# Editing a minibinder against a Nocardia DUF7221 protein

The target is a queuine tRNA-ribosyltransferase-like protein of the DUF7221 family, from Nocardia. The sequence here may represent just one domain.

Target sequence: MRFYCGTHEERWLALVAEGPLMVSDTRLRDRKTLPVALDEWVLDSGGFTELQKHGGWISTTPREYVSRIRHYASEIGGLVWAAPQDWMCEPIVIAGGQVGLITFAGTGLSVREHQDRTTGRTRVFKRLEFLNLVGCTGTSEISYRCPIRH

The site includes the target's first strand and a nearby helix and loop. The starting design, a 93-residue minibinder, pairs its own first strand with that strand and sets a helix alongside.

Starting design: DSSMRLAFEAPDGAPGRIRLTGDSRESARPPGLDDYYELFAETERRADSAVVRLSLFRVRAGESRLLSSASAEIPKSDEFRSLMRLIQRVAEA

This is the structural model for those sequences.
């Protein structure tokens, strides 16, 4: 059983060795220098932030995402897997609205459409990742597992 | 929110639910899942720390089986690392 602990502090990749970390693409993609990881870690796609802000995946194409995964695998090291670009199905993500100071744009789609789009992006991601990540982690298990389903 | 996000990887590939809150596990049960893992947190807050107990369950057909449990005092001064060590103890059981 493995738990990857999520952090908003990407510099902890180079500082924390107590266990494997999860770090979002949103924390890494705009950095000029990348930390060198002390331990194994996994990449989160930043899908919650993307859907929260934009109501859909518009900021990053599958090819751009795979390109960044290759870069992180090379420069950071220790990357075990990367989550596909997921369309999570939380009611607030779908319907939109406000929770405290956070505004959700709303996708205006159904749970089924979210699942279908997740499947579509996962399939493209798997194809691109396989072709572009040969030897990156040594694993065909770069995860297409949805870690949590609704 | 100050809750820690977790990614979960089970050896048998079964789906998981991860909650690090004070909520009742039963009230948080997701619709449509009938065989899954669940990580449940109980927290007692103190002035400069919290006592956290984590319990890992396998849930099947509405019945929960405890797989692992551990507790620790989590100081505010080292909250993330202390909580991470507690999670790793539960995961290794």
């Amino acid at each position: 059983m493995r738990f990857y602990c999520g952090t908003h502090e990407e510099r902890w990749l180079a500082l924390v060795a107590e266990g494997p970390l999860m770090v979002s693409d949103t924390r890494l993609r705009d950095r000029k220098t990348l930390p060198v990881a002390l331990d194994e870690w996994v990449l989160d796609s930043g899908g919650f932030t993307e859907l929260q802000k934009h109501g859909g995946w518009i900021s990053t194409t599958p090819r751009e995402y795979v390109s960044r995964i290759r870069h992180y695998a090379s420069e950071i090291g220790g990357l075990v897997w990367a989550a596909p670009q997921d369309w999570m199905c939380e009611p607030i993500v779908i319907a939109g609205g406000q929770v405290g100071l956070i505004t959700f744009a709303g996708t205006g789609l159904s749970v089924r459409e979210h699942q279908d789009r997740t499947t579509g992006r996962t399939r493209v991601f798997k194809r691109l990742e396989f072709l572009n990540l040969v030897g990156c982690t040594g694993t065909s298990e770069i995860s297409y597992r949805c870690p949590i389903r609704h | 929110d100050s809750s820690m996000r977790l990614a979960f990887e089970a050896p048998d590939g079964a789906p998981g639910r991860i909650r690090l809150t004070g909520d009742s596990r039963e009230s948080a049960r997701p619709p449509g899942l009938d065989d899954y893992y669940e990580l449940f947190a109980e927290t007692e807050r103190r002035a400069d720390s919290a006592v956290v107990r984590l319990s890992l369950f396998r849930v099947r057909a509405g019945e929960s089986r405890l797989l692992s449990s551990a507790s620790a005092e989590i100081p505010k001064s080292d909250e993330f690392r202390s909580l991470m060590r507690l999670i790793q103890r539960v995961a290794e059981a």

All structures and outcomes here are computed rather than measured, so every binding effect is a prediction. Each trial edits the best binder so far, called the template, and is compared with it.

## Trial 1: M84->V

M84->V, in the binder's helix, is predicted to stabilize the complex. Methionine lies against target C5, V16, E18, G19 and L21. Valine keeps all but L21, while binder F80 gains target V16 and binder Q88 eases away from target G19. The shorter side chain may let its neighbor F80 settle better. This design becomes the template.

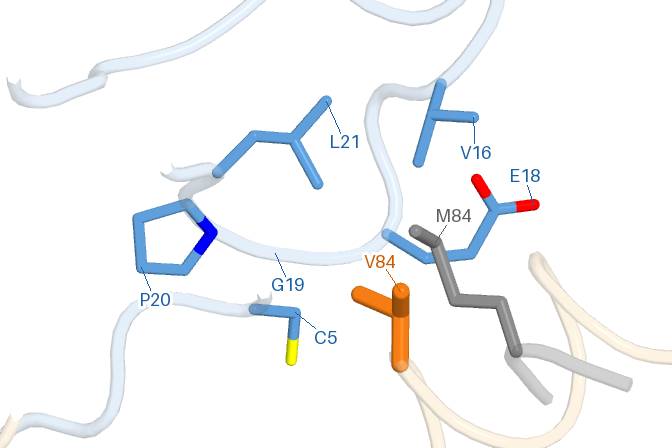
M84->V beside target C5, V16, E18, G19 and L21, with the old side chain gray, the new one orange and target residues blue. These views use one predicted model apiece and draw its polar contacts as dashes; some don't hold up in repeat predictions, and the text doesn't count them.

## Trial 2: R5->M/V84->D

With R5->M/V84->D, predicted affinity is much lower. In the template, binder R5 forms a salt bridge with target D44, and binder V84 occupies a largely nonpolar patch. The edited binder cannot be placed reliably, so its contacts are unknown. Removing the salt bridge or burying a charge could each be costly. Neither edit is kept.

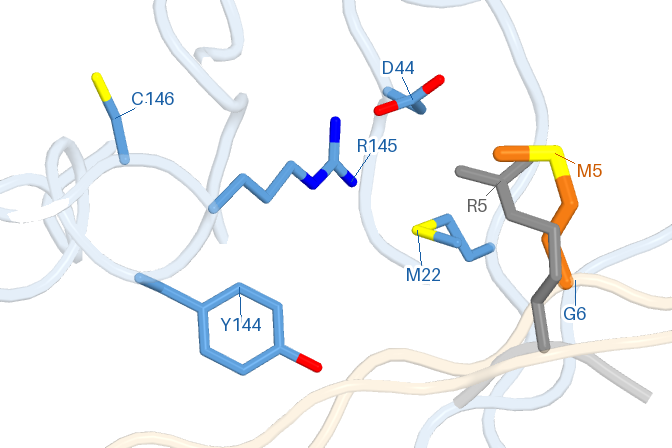
R5->M with target G6, M22 and D44.

## Trial 3: F8->M/R81->I

F8->M/R81->I leaves predicted affinity about the same. On the binder's strand, methionine covers target M1 and F3 as phenylalanine does. In the helix, isoleucine gives up arginine's hydrogen bond to the target L15 backbone, but retains target E18 and reaches W12. These changes may offset one another, and the template stands.

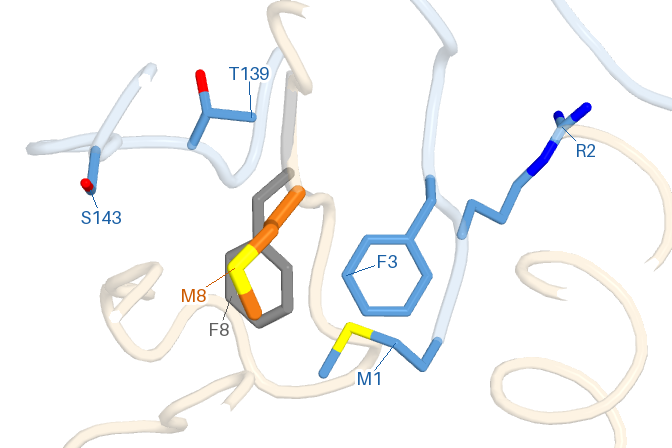
F8->M near target M1, R2 and F3.

## Trial 4: E9->L/L39->K

E9->L/L39->K is expected to hurt badly. Binder L9 preserves the backbone pairing with target R2 and touches target Y4 and W81, but cannot make glutamate's hydrogen bond to Y4. On the binder's third strand, lysine loses leucine's contact with target F3, a ring that likely prefers a nonpolar neighbor. The binder shifts, and its R17 finds salt bridges to target D44 and D86. Both edits are dropped.

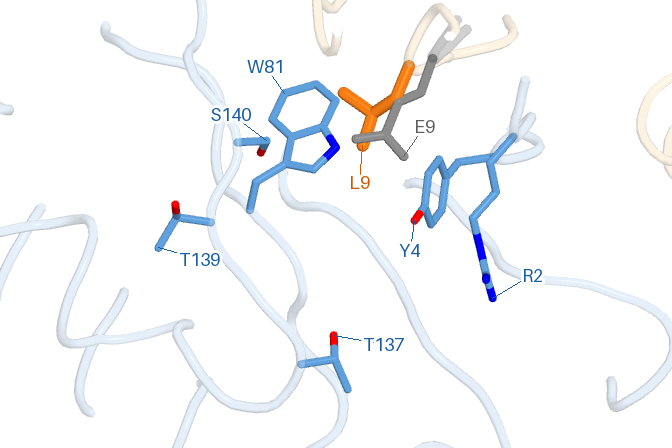
E9->L with target R2, Y4 and W81.

## Trial 5: S2->I/Q88->M

The predicted effect of S2->I/Q88->M is roughly neutral. Binder S2, in a loop, only grazes target R149, and isoleucine finds no lasting partner. In the helix, Q88 skims target E18, G19 and P20, whereas methionine rests against target F3, G19 and P20 as the binder shifts. The added packing brings no net benefit in this pair, so the template is unchanged.

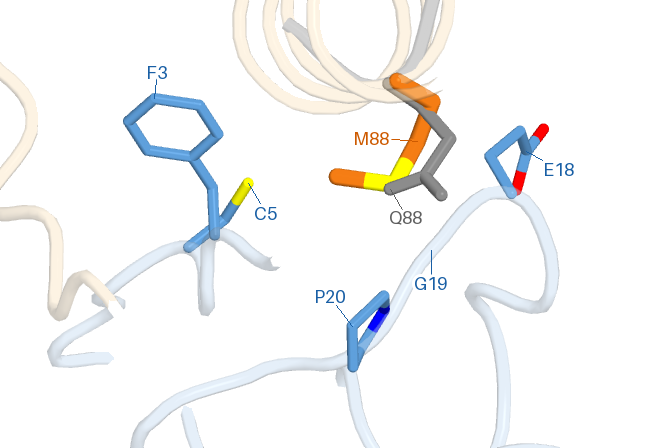
Q88->M near target F3, G19 and P20, with the old binder overlaid on the new pose.

## Trial 6: E9->W/D23->T

E9->W/D23->T is predicted to strongly destabilize the complex. Binder E9's hydrogen bonds to target R2 and Y4 vanish, and the binder docks differently, with tryptophan against target R145. Binder loop position 23 has no steady contact either way. That makes the bulky ring the likelier cause, though the pair cannot prove it. Neither edit carries forward.

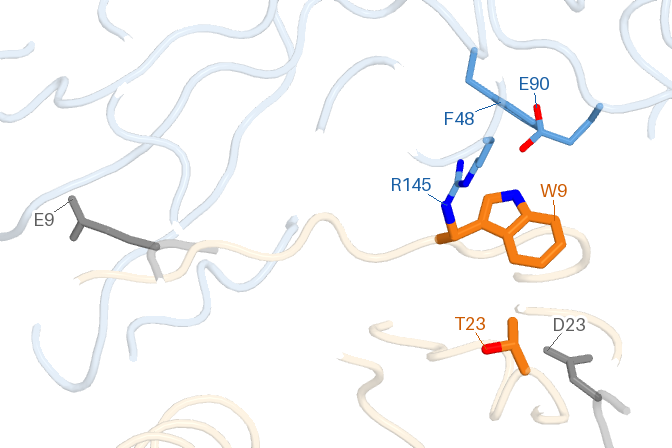
E9->W/D23->T with target F48, E90 and R145, the old binder overlaid on the new pose.

## Trial 7: E9->L

E9->L alone gives lower predicted affinity. The backbone bond to target R2 survives, but the side chain leaves target Y4 for T139, and binder A7 loses target W81. New contacts with target I148 do not compensate, suggesting that glutamate's hydrogen bond to Y4 matters. The loss is milder than in trial 4, so L39->K probably adds harm there. The template keeps E9.

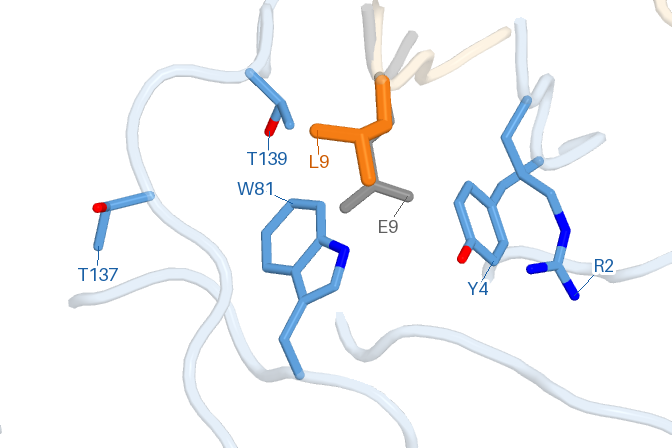
E9->L among target R2, Y4, W81 and T139.

## Trial 8: E9->P/G22->Y

For E9->P/G22->Y, the predicted effect is strongly negative. Proline holds none of glutamate's contacts, the binder shifts, and its A7 stops packing against target Y4. Proline lacks a backbone NH and fits strands poorly, which plausibly disrupts the pairing. Binder loop position 22 has no lasting target contact before or after, though replacing glycine could strain the fold. Both edits are discarded.

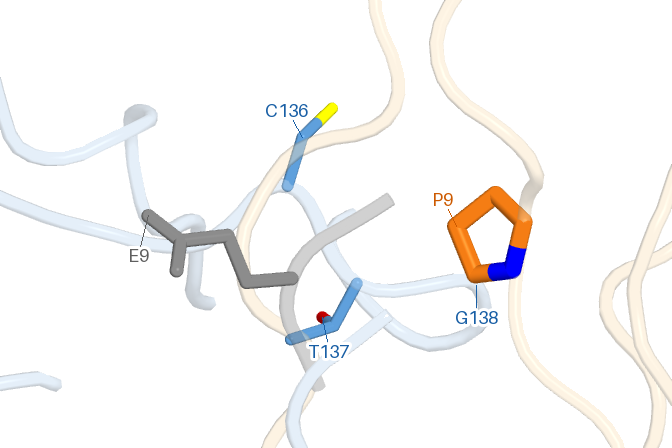
E9->P near target C136, T137 and G138, with the old binder overlaid on the new pose.

## Trial 9: L6->K/A7->G

Predicted affinity is far lower after L6->K/A7->G. On the binder's first strand, L6 sits against target F3 and C5, while lysine merely brushes target M22. Glycine retains binder A7's backbone bond to target Y4 but loses its packing with Y4, M22 and W81. The binder shifts, and its M4 leaves target C5. Strand pairing seems to need nonpolar support, although the two effects cannot be separated. The template stays.

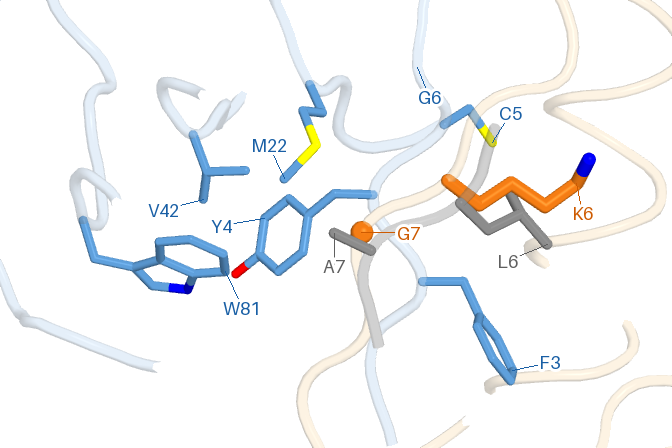
L6->K/A7->G with target F3, Y4, C5, M22 and W81.

## Trial 10: A14->E/Q88->T

A14->E/Q88->T is expected to help. Threonine settles against target G19, which glutamine only skims, while binder loop position 14 has no steady target contact in either form. Elsewhere, binder I18 gains target F3 and binder V84 gains target L21. A compact residue at 88 may seat the helix better, but neither edit is tested alone. Both enter the template.

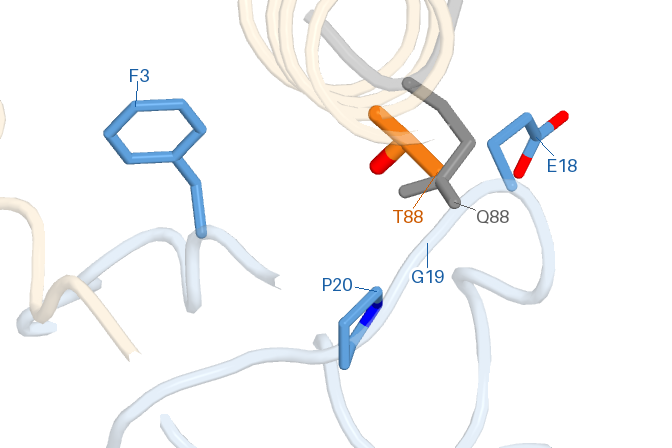
Q88->T beside target F3, E18, G19 and P20.

## Trial 11: F80->I

F80->I is predicted to destabilize the complex severely. From the binder's helix, phenylalanine spans target T7, W12, V16 and L21, whereas isoleucine reaches only W12. The binder shifts and loses other contacts, including that of its V84 with target L21. Being hydrophobic is apparently not enough without the ring's reach and shape. F80 stays.

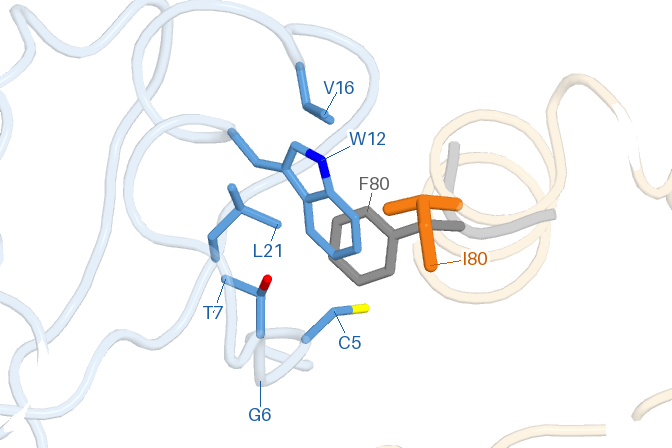
F80->I among target T7, W12, V16 and L21.

## Trial 12: F80->Q

F80->Q also has a large negative predicted effect. Glutamine likewise retains only target W12, this time without moving the binder. A polar and a nonpolar replacement lose the same contacts, which supports the idea that the broad ring fills this pocket. The edit is dropped.

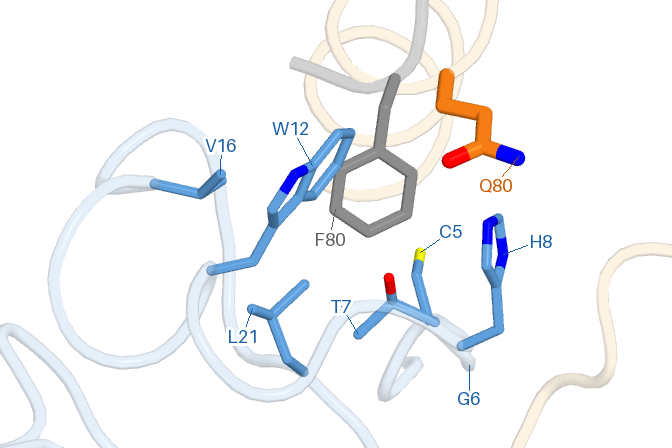
F80->Q among target T7, W12, V16 and L21.

## Trial 13: V84->M

Restoring methionine with V84->M is expected to hurt. It touches the same target residues as valine, so the difference may lie with its neighbors. Binder F80 trades target V16 for C5 and G6, binder R81 loses its bond to target L15, and binder I87 leaves target C5. As in trial 1, F80 meets V16 when valine is present, hinting that methionine crowds the patch. The template keeps V84.

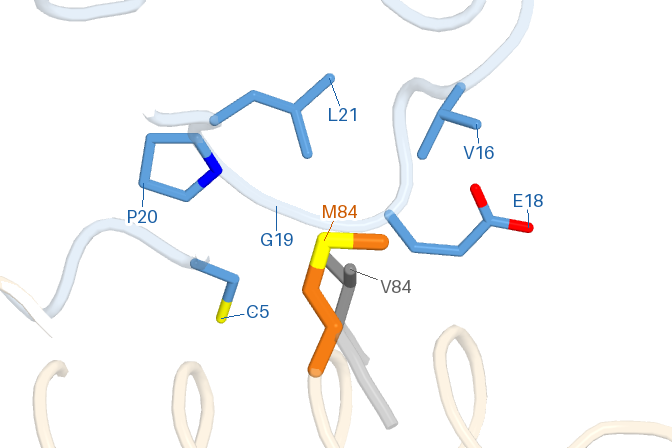
V84->M with target C5, V16, E18, G19 and L21.

## Trial 14: E14->G

E14->G makes little difference to predicted affinity. Neither residue in this binder loop engages the target steadily. Glutamate therefore looks dispensable, which points indirectly to Q88->T as the useful edit in trial 10. The template retains E14.

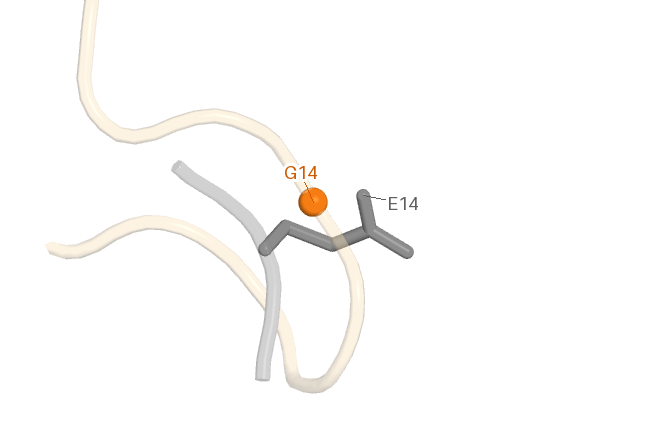
E14->G, with the old binder overlaid on the new pose and no target residue close enough to draw.

## Trial 15: D12->E/P15->G

D12->E/P15->G is expected neither to help nor to hurt. Binder loop position 12 has no lasting target contact with either acid, and position 15 exchanges a faint touch on target T137 for one on G138. Binder Y37 loses target M1 without evident cost. The loop appears tolerant, and neither edit is adopted.

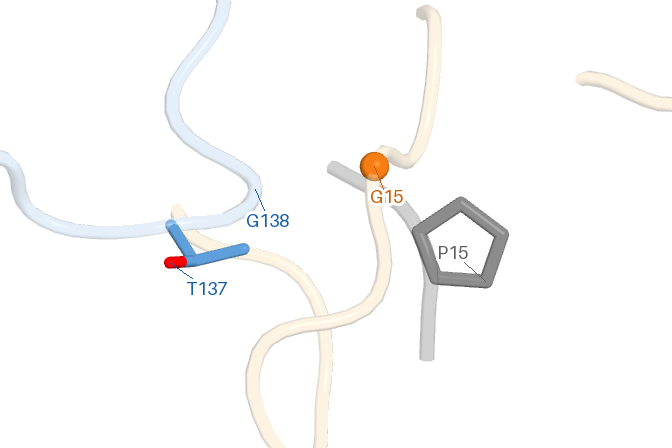
P15->G near target T137 and G138.

## The resulting design: A14->E/M84->V/Q88->T

The best design is the template from trial 10. Its predicted affinity is much higher than the starting design's, and its interface is modeled with confidence.

Final design: DSSMRLAFEAPDGEPGRIRLTGDSRESARPPGLDDYYELFAETERRADSAVVRLSLFRVRAGESRLLSSASAEIPKSDEFRSLVRLITRVAEA

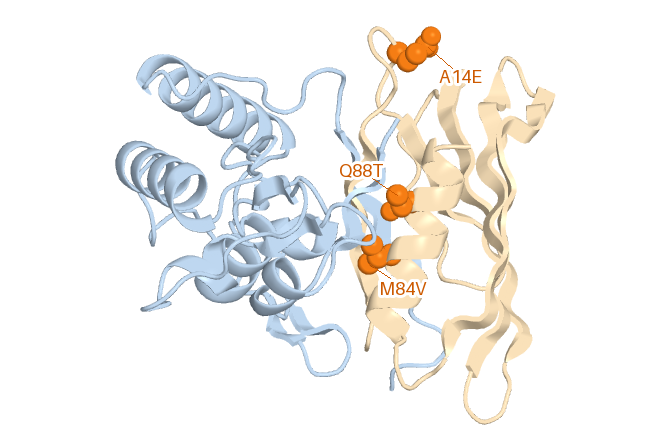
The whole complex, with the target pale blue, the binder pale orange and the A14->E/M84->V/Q88->T side chains as orange spheres.

## What this target wants from a binder

The predictions favor a binder strand that pairs with target R2, Y4 and G6 on one side and, in the final model, with target S140, I142 and Y144 on the other. Along it, they favor nonpolar side chains at binder positions 6 and 7, and a glutamate at 9 that hydrogen bonds to target Y4. Binder L39 covers target F3 and binder R5 pairs with target D44, though neither is edited alone.

On the binder's helix, the preferred arrangement is phenylalanine at 80, a compact valine at 84 and probably threonine at 88. Binder positions 8 and 81 and loop positions 12, 14 and 15 appear to tolerate the replacements tried.

The predictions argue against removing the ring at 80, lengthening 84 to methionine, or making 9 nonpolar. Paired edits also caution against glycine at 7 and against charges at 6, 39 or 84, where the target offers mostly nonpolar surface.